# Fitting a helical minibinder to an ArsR/SmtB family regulator

The surface this binder covers is mostly helical and largely nonpolar. It joins a stretch near the target's N terminus to a group of leucines, alanines and other hydrophobic residues much further along the chain. The target is a metalloregulator of the ArsR/SmtB transcription factor family from Sphingomonas, and the binder is a 70-residue minibinder with two helices.

Target sequence: MDQISAIQLMSALAQPTRMAVFLTLAEHGADGLPVGELARLMDTPPNTMSTHLAILARAGAVLANRSGRIVTYKVLPTAIRDLARFLVVGACGGAEDTRGNLAAALDEACLANGHVASGR

Starting binder: SNKKDFLKFILKVLFGAFDMTREFQEKLAKEGDDVDDDELEKKEMKLLRKILKFVRKERKKFLKEQKAKQ

Backbone model:
């Protein structure tokens, strides 16, 4: 993950409604939710919901899956892992410390599974 | 419990970064700045540096707390 991608993902997730959408999708698991159901769950107009989901998808936080007329969105499990790694490694990469047990632990979790199945 | 503490640290880093990014975006909207790509990029890089400084402080705090438990 590079600096531009990290800023884009943080910008997409920084908005409170988009953060709530992301967390709701994360709680519903790997199958994701249709836009209409998500809009109802969050009491948000469907066109507003679609805009939020498009922003999240463009930033790499969620993935749209089209099946006929229904569009579903699900969390990309690696998005948060890669951002967390970028922040922790980037904080160590200056003139101070270039690594630490924390960065190694994050890398180890990613290698063991390919995707961390945490309850975030 | 060591993994639980590490997860708490990661969540604090992530939500701290999101909070700082939200405040940055609100400030831009409030100031009504013209969207000059070069100026926006400079402000975004400044935001990223502030976030990384915050992450360094949280990492030091976390490591100190882990030593105190041993």
């Amino acid at each position: 993950m590079d600096q531009i991608s990290a800023i884009q993902l943080m910008s997409a997730l920084a908005q409170p409604t988009r953060m709530a959408v992301f967390l709701t999708l994360a709680e519903h698991g790997a199958d994701g939710l249709p836009v209409g159901e998500l809009a109802r769950l969050m009491d948000t107009p469907p066109n507003t919901m679609s805009t939020h989901l498009a922003i999240l998808a463009r930033a790499g936080a969620v993935l749209a899956n089209r099946s006929g007329r229904i569009v579903t969105y699900k969390v990309l499990p690696t998005a948060i892992r890669d951002l967390a790694r970028f922040l922790v490694v980037g904080a160590c990469g200056g003139a101070e410390d270039t690594r630490g047990n924390l960065a190694a632990a994050l890398d180890e979790a990613c290698l063991a599974n390919g995707h961390v199945a945490s309850g975030r | 419990s060591n993994k639980k503490d590490f997860l708490k640290f990661i969540l604090k880093v992530l939500f701290g970064a999101f909070d700082m990014t939200r405040e940055f975006q609100e400030k831009l909207a409030k100031e009504g700045d013209d969207v000059d790509d070069d100026e926006l990029e400079k402000k975004e890089m400044k935001l990223l540096r502030k976030i990384l400084k915050f992450v360094r402080k949280e990492r030091k705090k976390f490591l100190k707390e882990q030593k105190a438990k041993q």

All structures and binding outcomes here come from computation, not measurement. Each variant is made from the best design so far, called the incumbent, and compared with it. Target residues are labelled as such, and all others belong to the binder.

## The patch around target S11, A14 and P16

Variant 1 combines F9I, R22Q, F62N and L63E. In the starting design, R22 on helix 1 lies against target A14 and P16. F9 grazes target V88, L63 grazes target L102, and F62 has no lasting partner.

Predicted binding is much weaker, and the edits are dropped. Q22 keeps target A14 but loses the proline, I9 brushes target L102, and neither N62 nor E63 holds a contact. The shorter reach at position 22 may matter, although the simultaneous edits prevent a firm assignment.

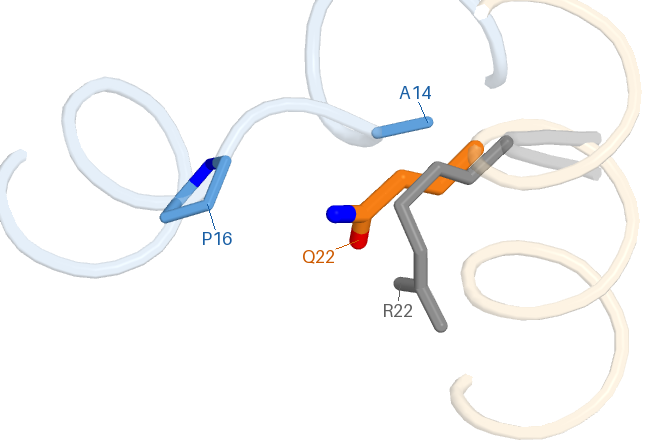
R22Q beside target A14 and P16, with the old side chain in gray, the new one in orange and target residues in blue. These views use one predicted model apiece and draw its polar contacts as dashes; only those that persist from model to model count as bonds in the text.

Variant 2 makes R22V alone, replacing the arginine that spans target A14 and P16 with a short, branched residue. The modelled interface deteriorates sharply. V22 reaches only target A14, and Q25 stops packing against target S11. Arginine's long aliphatic stem probably covers surface that valine cannot, a reminder that charged residues also serve as packing material.

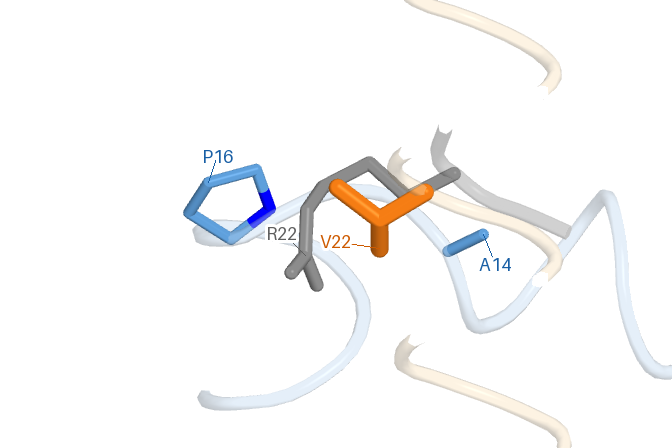
R22V with target A14 and P16.

Variant 3 tries Q25L, about a turn further along helix 1, where glutamine rests on target S11 and hydrogen bonds to its backbone. Predicted binding is essentially unchanged, so the incumbent stays. L25 keeps the packing without the hydrogen bond, while F9 gains contact with target V88 and I10 with target L106. Either the bond contributes little or the added packing offsets its loss.

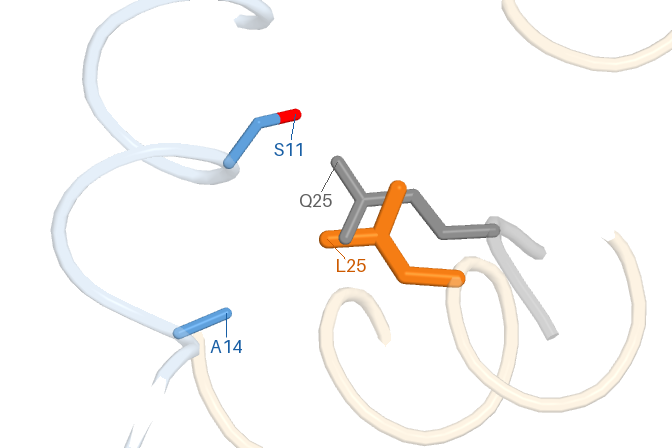
Q25L next to target S11 and A14.

## Helix 1 and the target's C-terminal half

Variant 4 carries L7V, at a leucine with no persistent target contact. The edit is expected neither to help nor to hurt, and it is not kept. V7 also finds no partner, which probably explains the tolerance. Elsewhere, I10 again settles against target L106.

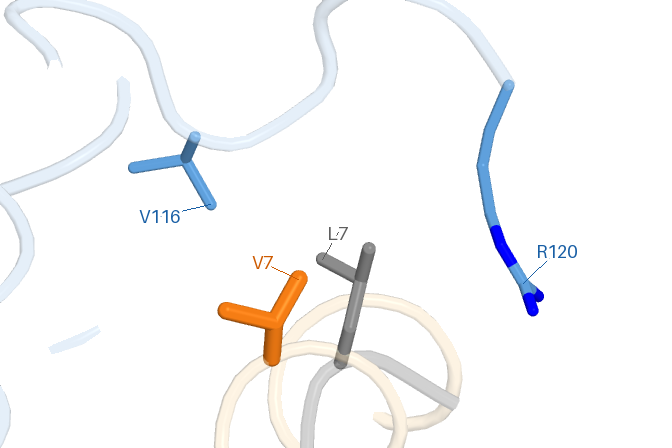
L7V, shown with target V116 and R120.

Variant 5 brings together F6L, V13H, L14I and F62T. V13 sits against target L87, and L14 against target L83 and A84. F6 only skims target L106, and F62 is unengaged.

This variant is predicted to bind far worse. It cannot be placed reliably on the target, so its contacts are unknown. A polar histidine facing leucine is one plausible cause, and isoleucine's branch near the backbone may fit position 14 poorly, but neither edit is tested alone.

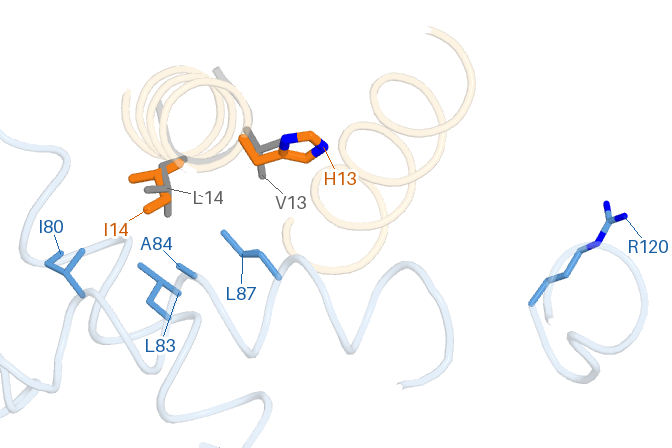
L14I and V13H with target I80, L83, A84 and L87.

Variant 6 introduces F6Y, L7M, L52V and R56K. F6 lightly touches target L106, and L7 has no regular partner. On helix 2, L52 covers target L87 and G90, while R56 hydrogen bonds to the backbone of target A91.

The set is expected to reduce affinity greatly. Helix 1 actually gains interactions: Y6 hydrogen bonds to target N101 and lies against it and target L102, K3 forms a salt bridge with target E108, F9 meets target V88, and M7 grazes target A109. However, V52 only skims target A91, and K56 has no stable contact. The losses on helix 2 may outweigh the gains, so a new hydrogen bond is not enough to judge a design by.

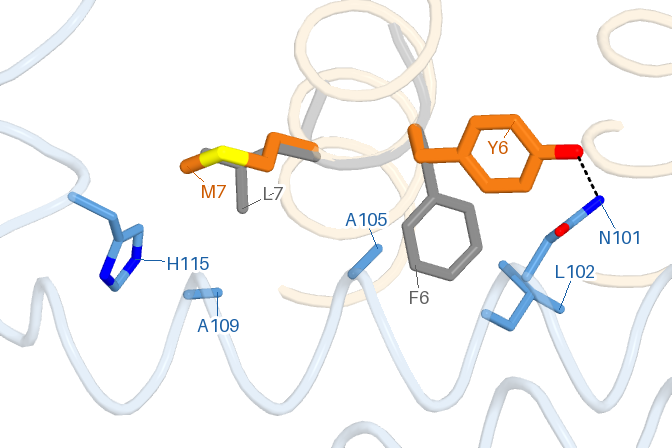
F6Y and L7M near target N101, L102, A105 and A109, with the old binder overlaid on the new pose.

Variant 7 consists of F6W, I10E, R22Y and R59E. Beforehand, F6 brushes target L106 and I10 brushes target A84 and V88. R22 covers target A14 and P16, and R59 lies along target C92 and L102.

The modelled interface deteriorates badly. W6 loses regular contact, E10 presses against target A84, and E59 retains only a light touch on target C92. Y22 keeps both of arginine's partners. Placing carboxylates beside nonpolar surface is a likely cost, since they give up water without finding a compensating charge, though the other edits may contribute.

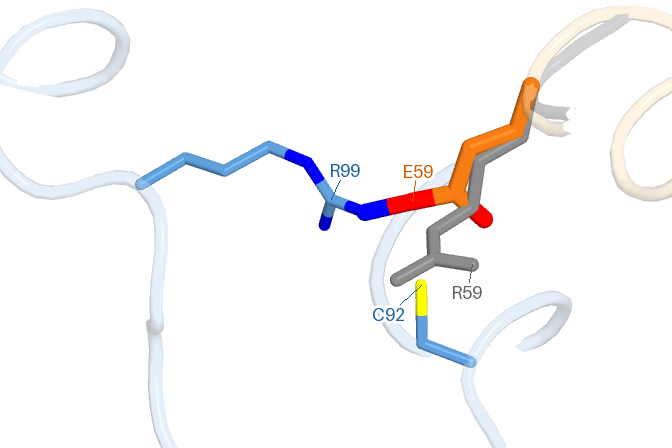
R59E with target C92 and R99, the old binder superimposed on the new pose.

## The central surface around target M10, F86 and L87

Variant 8 makes the single edit L52K, putting a long, charged side chain where leucine meets target L87 and G90. Predicted binding is stronger, and this design becomes the incumbent.

K52 lies against target A91. F9 and I10 gain target V88 and L106 respectively, while M45 loses target Q3. Lysine may pack with its stem while leaving its charge in water. The contacts do not really explain the gain, however, because the same helix 1 contacts appear in variant 3 without benefit.

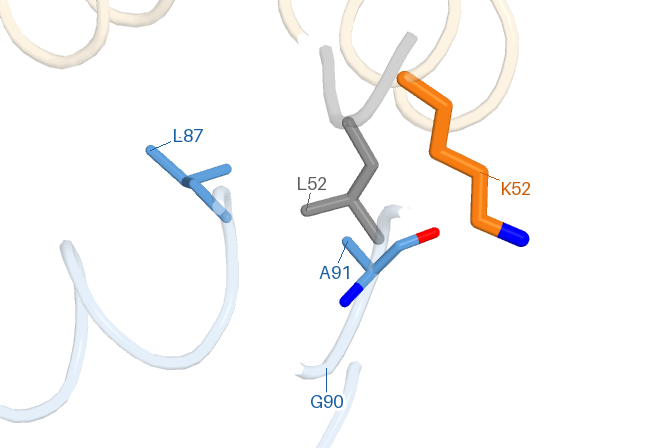
L52K beside target L87, G90 and A91.

Variant 9 adds T21F to the incumbent. The small threonine sits among target M10, S11 and A14. The edit is expected to hurt a great deal, and T21 stays. F21 touches target I7, M10 and S11, but Q25 loses its packing against target S11 and I51 separates from target M10. The ring seems too large for the space and probably displaces its neighbours.

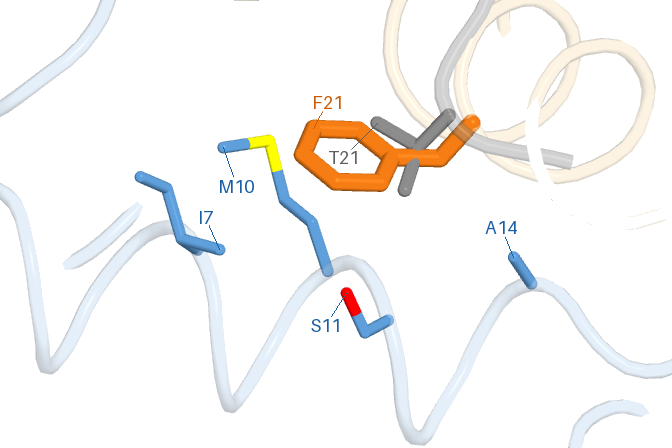
T21F among target I7, M10, S11 and A14.

Variant 10 shortens several side chains through L14A, E44G, L48V and V55A. In the incumbent, L14 contacts target L83 and A84, E44 contacts target I7, L48 spans target Q3, I7 and F86, and V55 meets target L87.

Predicted binding is far weaker, and no dependable bound arrangement emerges. Removing so much packing surface probably leaves gaps under both helices, and glycine may also destabilize helix 2. The individual costs cannot be separated.

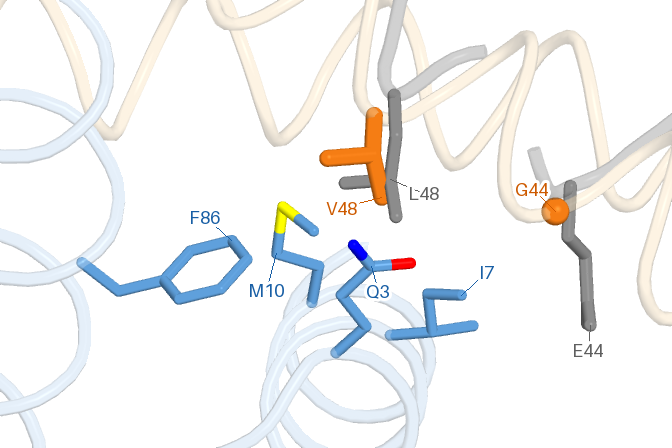
L48V and E44G with target Q3, I7, M10 and F86.

Variant 11 applies F18M, L48R, I51K and V55L. F18 nestles among target M10, L13, M19 and L83, and I51 also meets target M10. L48 lies across target Q3, I7 and F86, with V55 against target L87.

These edits are expected to reduce affinity severely. The binder's placement is again too uncertain for contacts to be read. Losing the aromatic ring and bringing positive charges onto a mostly hydrophobic surface are both reasonable suspects.

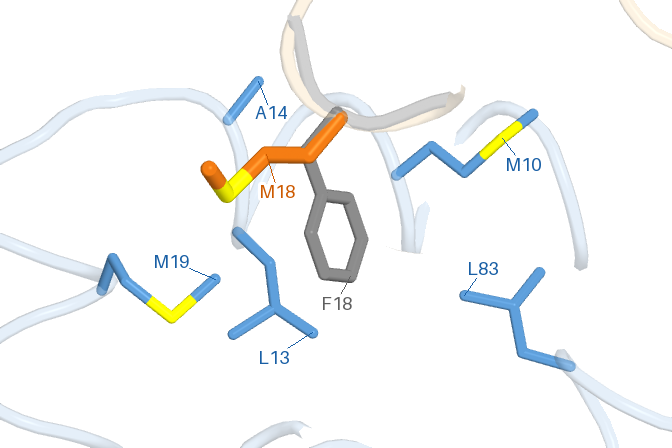
F18M with target M10, L13, M19 and L83, the variant overlaid on the earlier design's pose.

## The flanks and the end of helix 2

Variant 12 combines F15W, E41L, R59L and F62Y. F15 makes glancing contact with target M19, and R59, in this incumbent, only skims target E96 and D97. E41 and F62 have no consistent partners.

The modelled interface improves, and all four edits join L52K in the new incumbent. W15 rests against target M19, and L59 against target C92 and L102. L41 grazes target I4, Y62 remains unengaged, and M45 regains target Q3. Turning marginal contacts into hydrophobic packing at positions 15 and 59 is the likeliest explanation, but the credit belongs to the group.

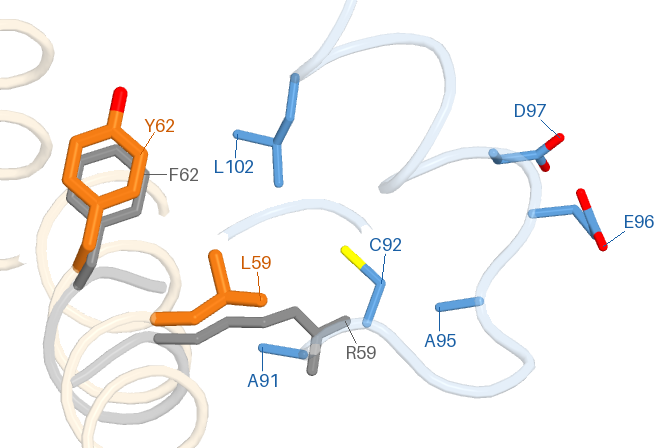
R59L and F62Y near target C92, E96, D97 and L102.

Variant 13 makes K52L, restoring the original leucine where lysine now leans on target F86. It is predicted to bind about equally well, so K52 remains. L52 returns to target L87 and G90, and M45 picks up target I7. Lysine's earlier advantage apparently depends on the surrounding sequence, which argues against a specific need for charge here.

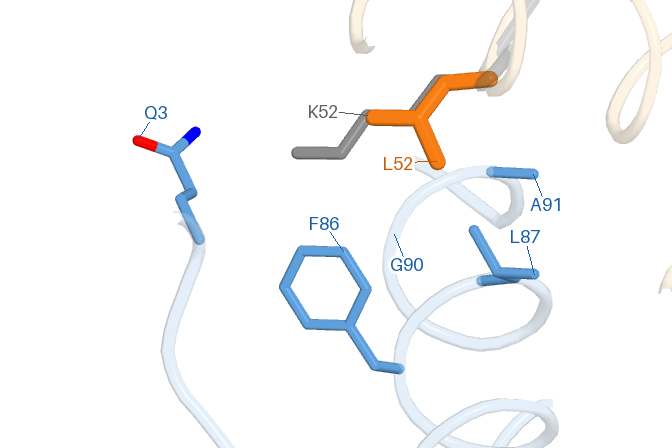
K52L with target F86, L87, G90 and A91.

Variant 14 contains K3N, Q25E, V55A and L59N. In the incumbent, K3 forms a salt bridge with target E108, and Q25 contacts target S11 and hydrogen bonds to its backbone. V55 covers target L87 and A91, and L59 covers target C92 and L102.

The combination is predicted to bind much worse. N3 and E25 hydrogen bond to target E108 and S11 respectively, and I51 gains target L87. Yet A55 scarcely reaches valine's partners, and N59 only brushes target C92. Thinner hydrophobic coverage along helix 2 probably matters, perhaps together with the lost salt bridge.

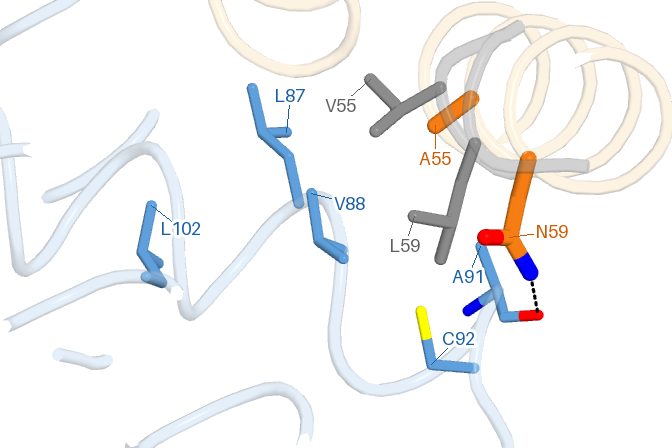
L59N and V55A with target L87, A91, C92 and L102.

Variant 15 tests Q25M, at the glutamine that packs against and hydrogen bonds to target S11. Expected affinity stays about level, and the edit is not adopted. Methionine preserves the packing without the bond, as leucine does in variant 3. This strengthens the inference that the bond is dispensable.

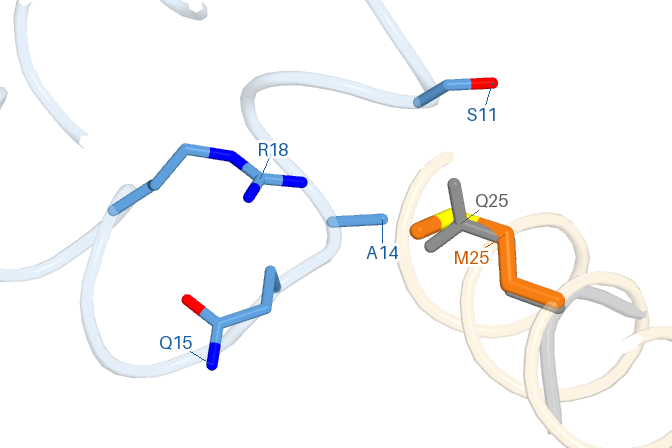
Q25M beside target S11, A14, Q15 and R18.

Variant 16 makes L63H near the end of helix 2, where leucine rests on target T98. The modelled interface is about as good as before, and the incumbent stands. H63 lightly touches target T98 and L102, while T21 gains contact with target S11. This peripheral position probably has enough access to water to accept a polar ring.

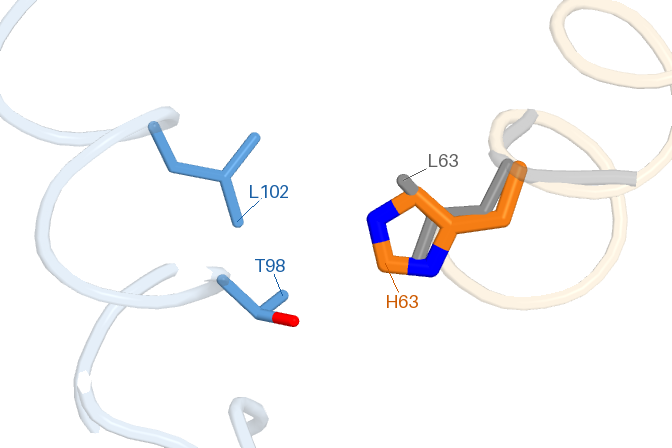
L63H with target T98 and L102.

## The whole interface

The best design overall is variant 12, which carries F15W, E41L, L52K, R59L and F62Y. It is predicted to bind far better than the starting design, and its interface is modelled with confidence.

Final binder: SNKKDFLKFILKVLWGAFDMTREFQEKLAKEGDDVDDDELLKKEMKLLRKIKKFVRKELKKYLKEQKAKQ

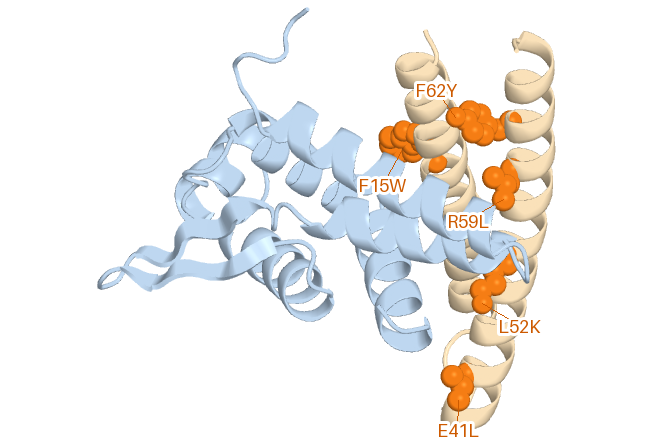
The whole final complex, with the target in pale blue, the binder in pale orange and side chains that differ from the start as orange spheres.

The predictions favor a continuous hydrophobic face across both helices. On helix 1, V13 and L14 cover target L83, A84 and L87, while the F18 ring sits among target M10, L13, M19 and L83. On helix 2, L48, I51 and V55 cover target F86, M10 and L87 respectively. The favored design extends this face with a large aromatic at position 15, against target M19, and leucine at position 59, against target C92 and L102. Evidence for all these positions comes from grouped edits, so it supports the pattern more firmly than any single residue.

Single edits favor a small side chain at position 21 and a long one at position 22 that reaches target P16, with arginine the best supported choice. Positions 7, 25 and 63 tolerate the replacements tried alone, and position 52 accepts lysine or leucine in the final background.

For stronger predicted binding, avoid shrinking the central hydrophobic residues, crowding position 21, or placing charged and polar groups against the target's nonpolar core. Added hydrogen bonds at the rim do not appear to make up for lost packing.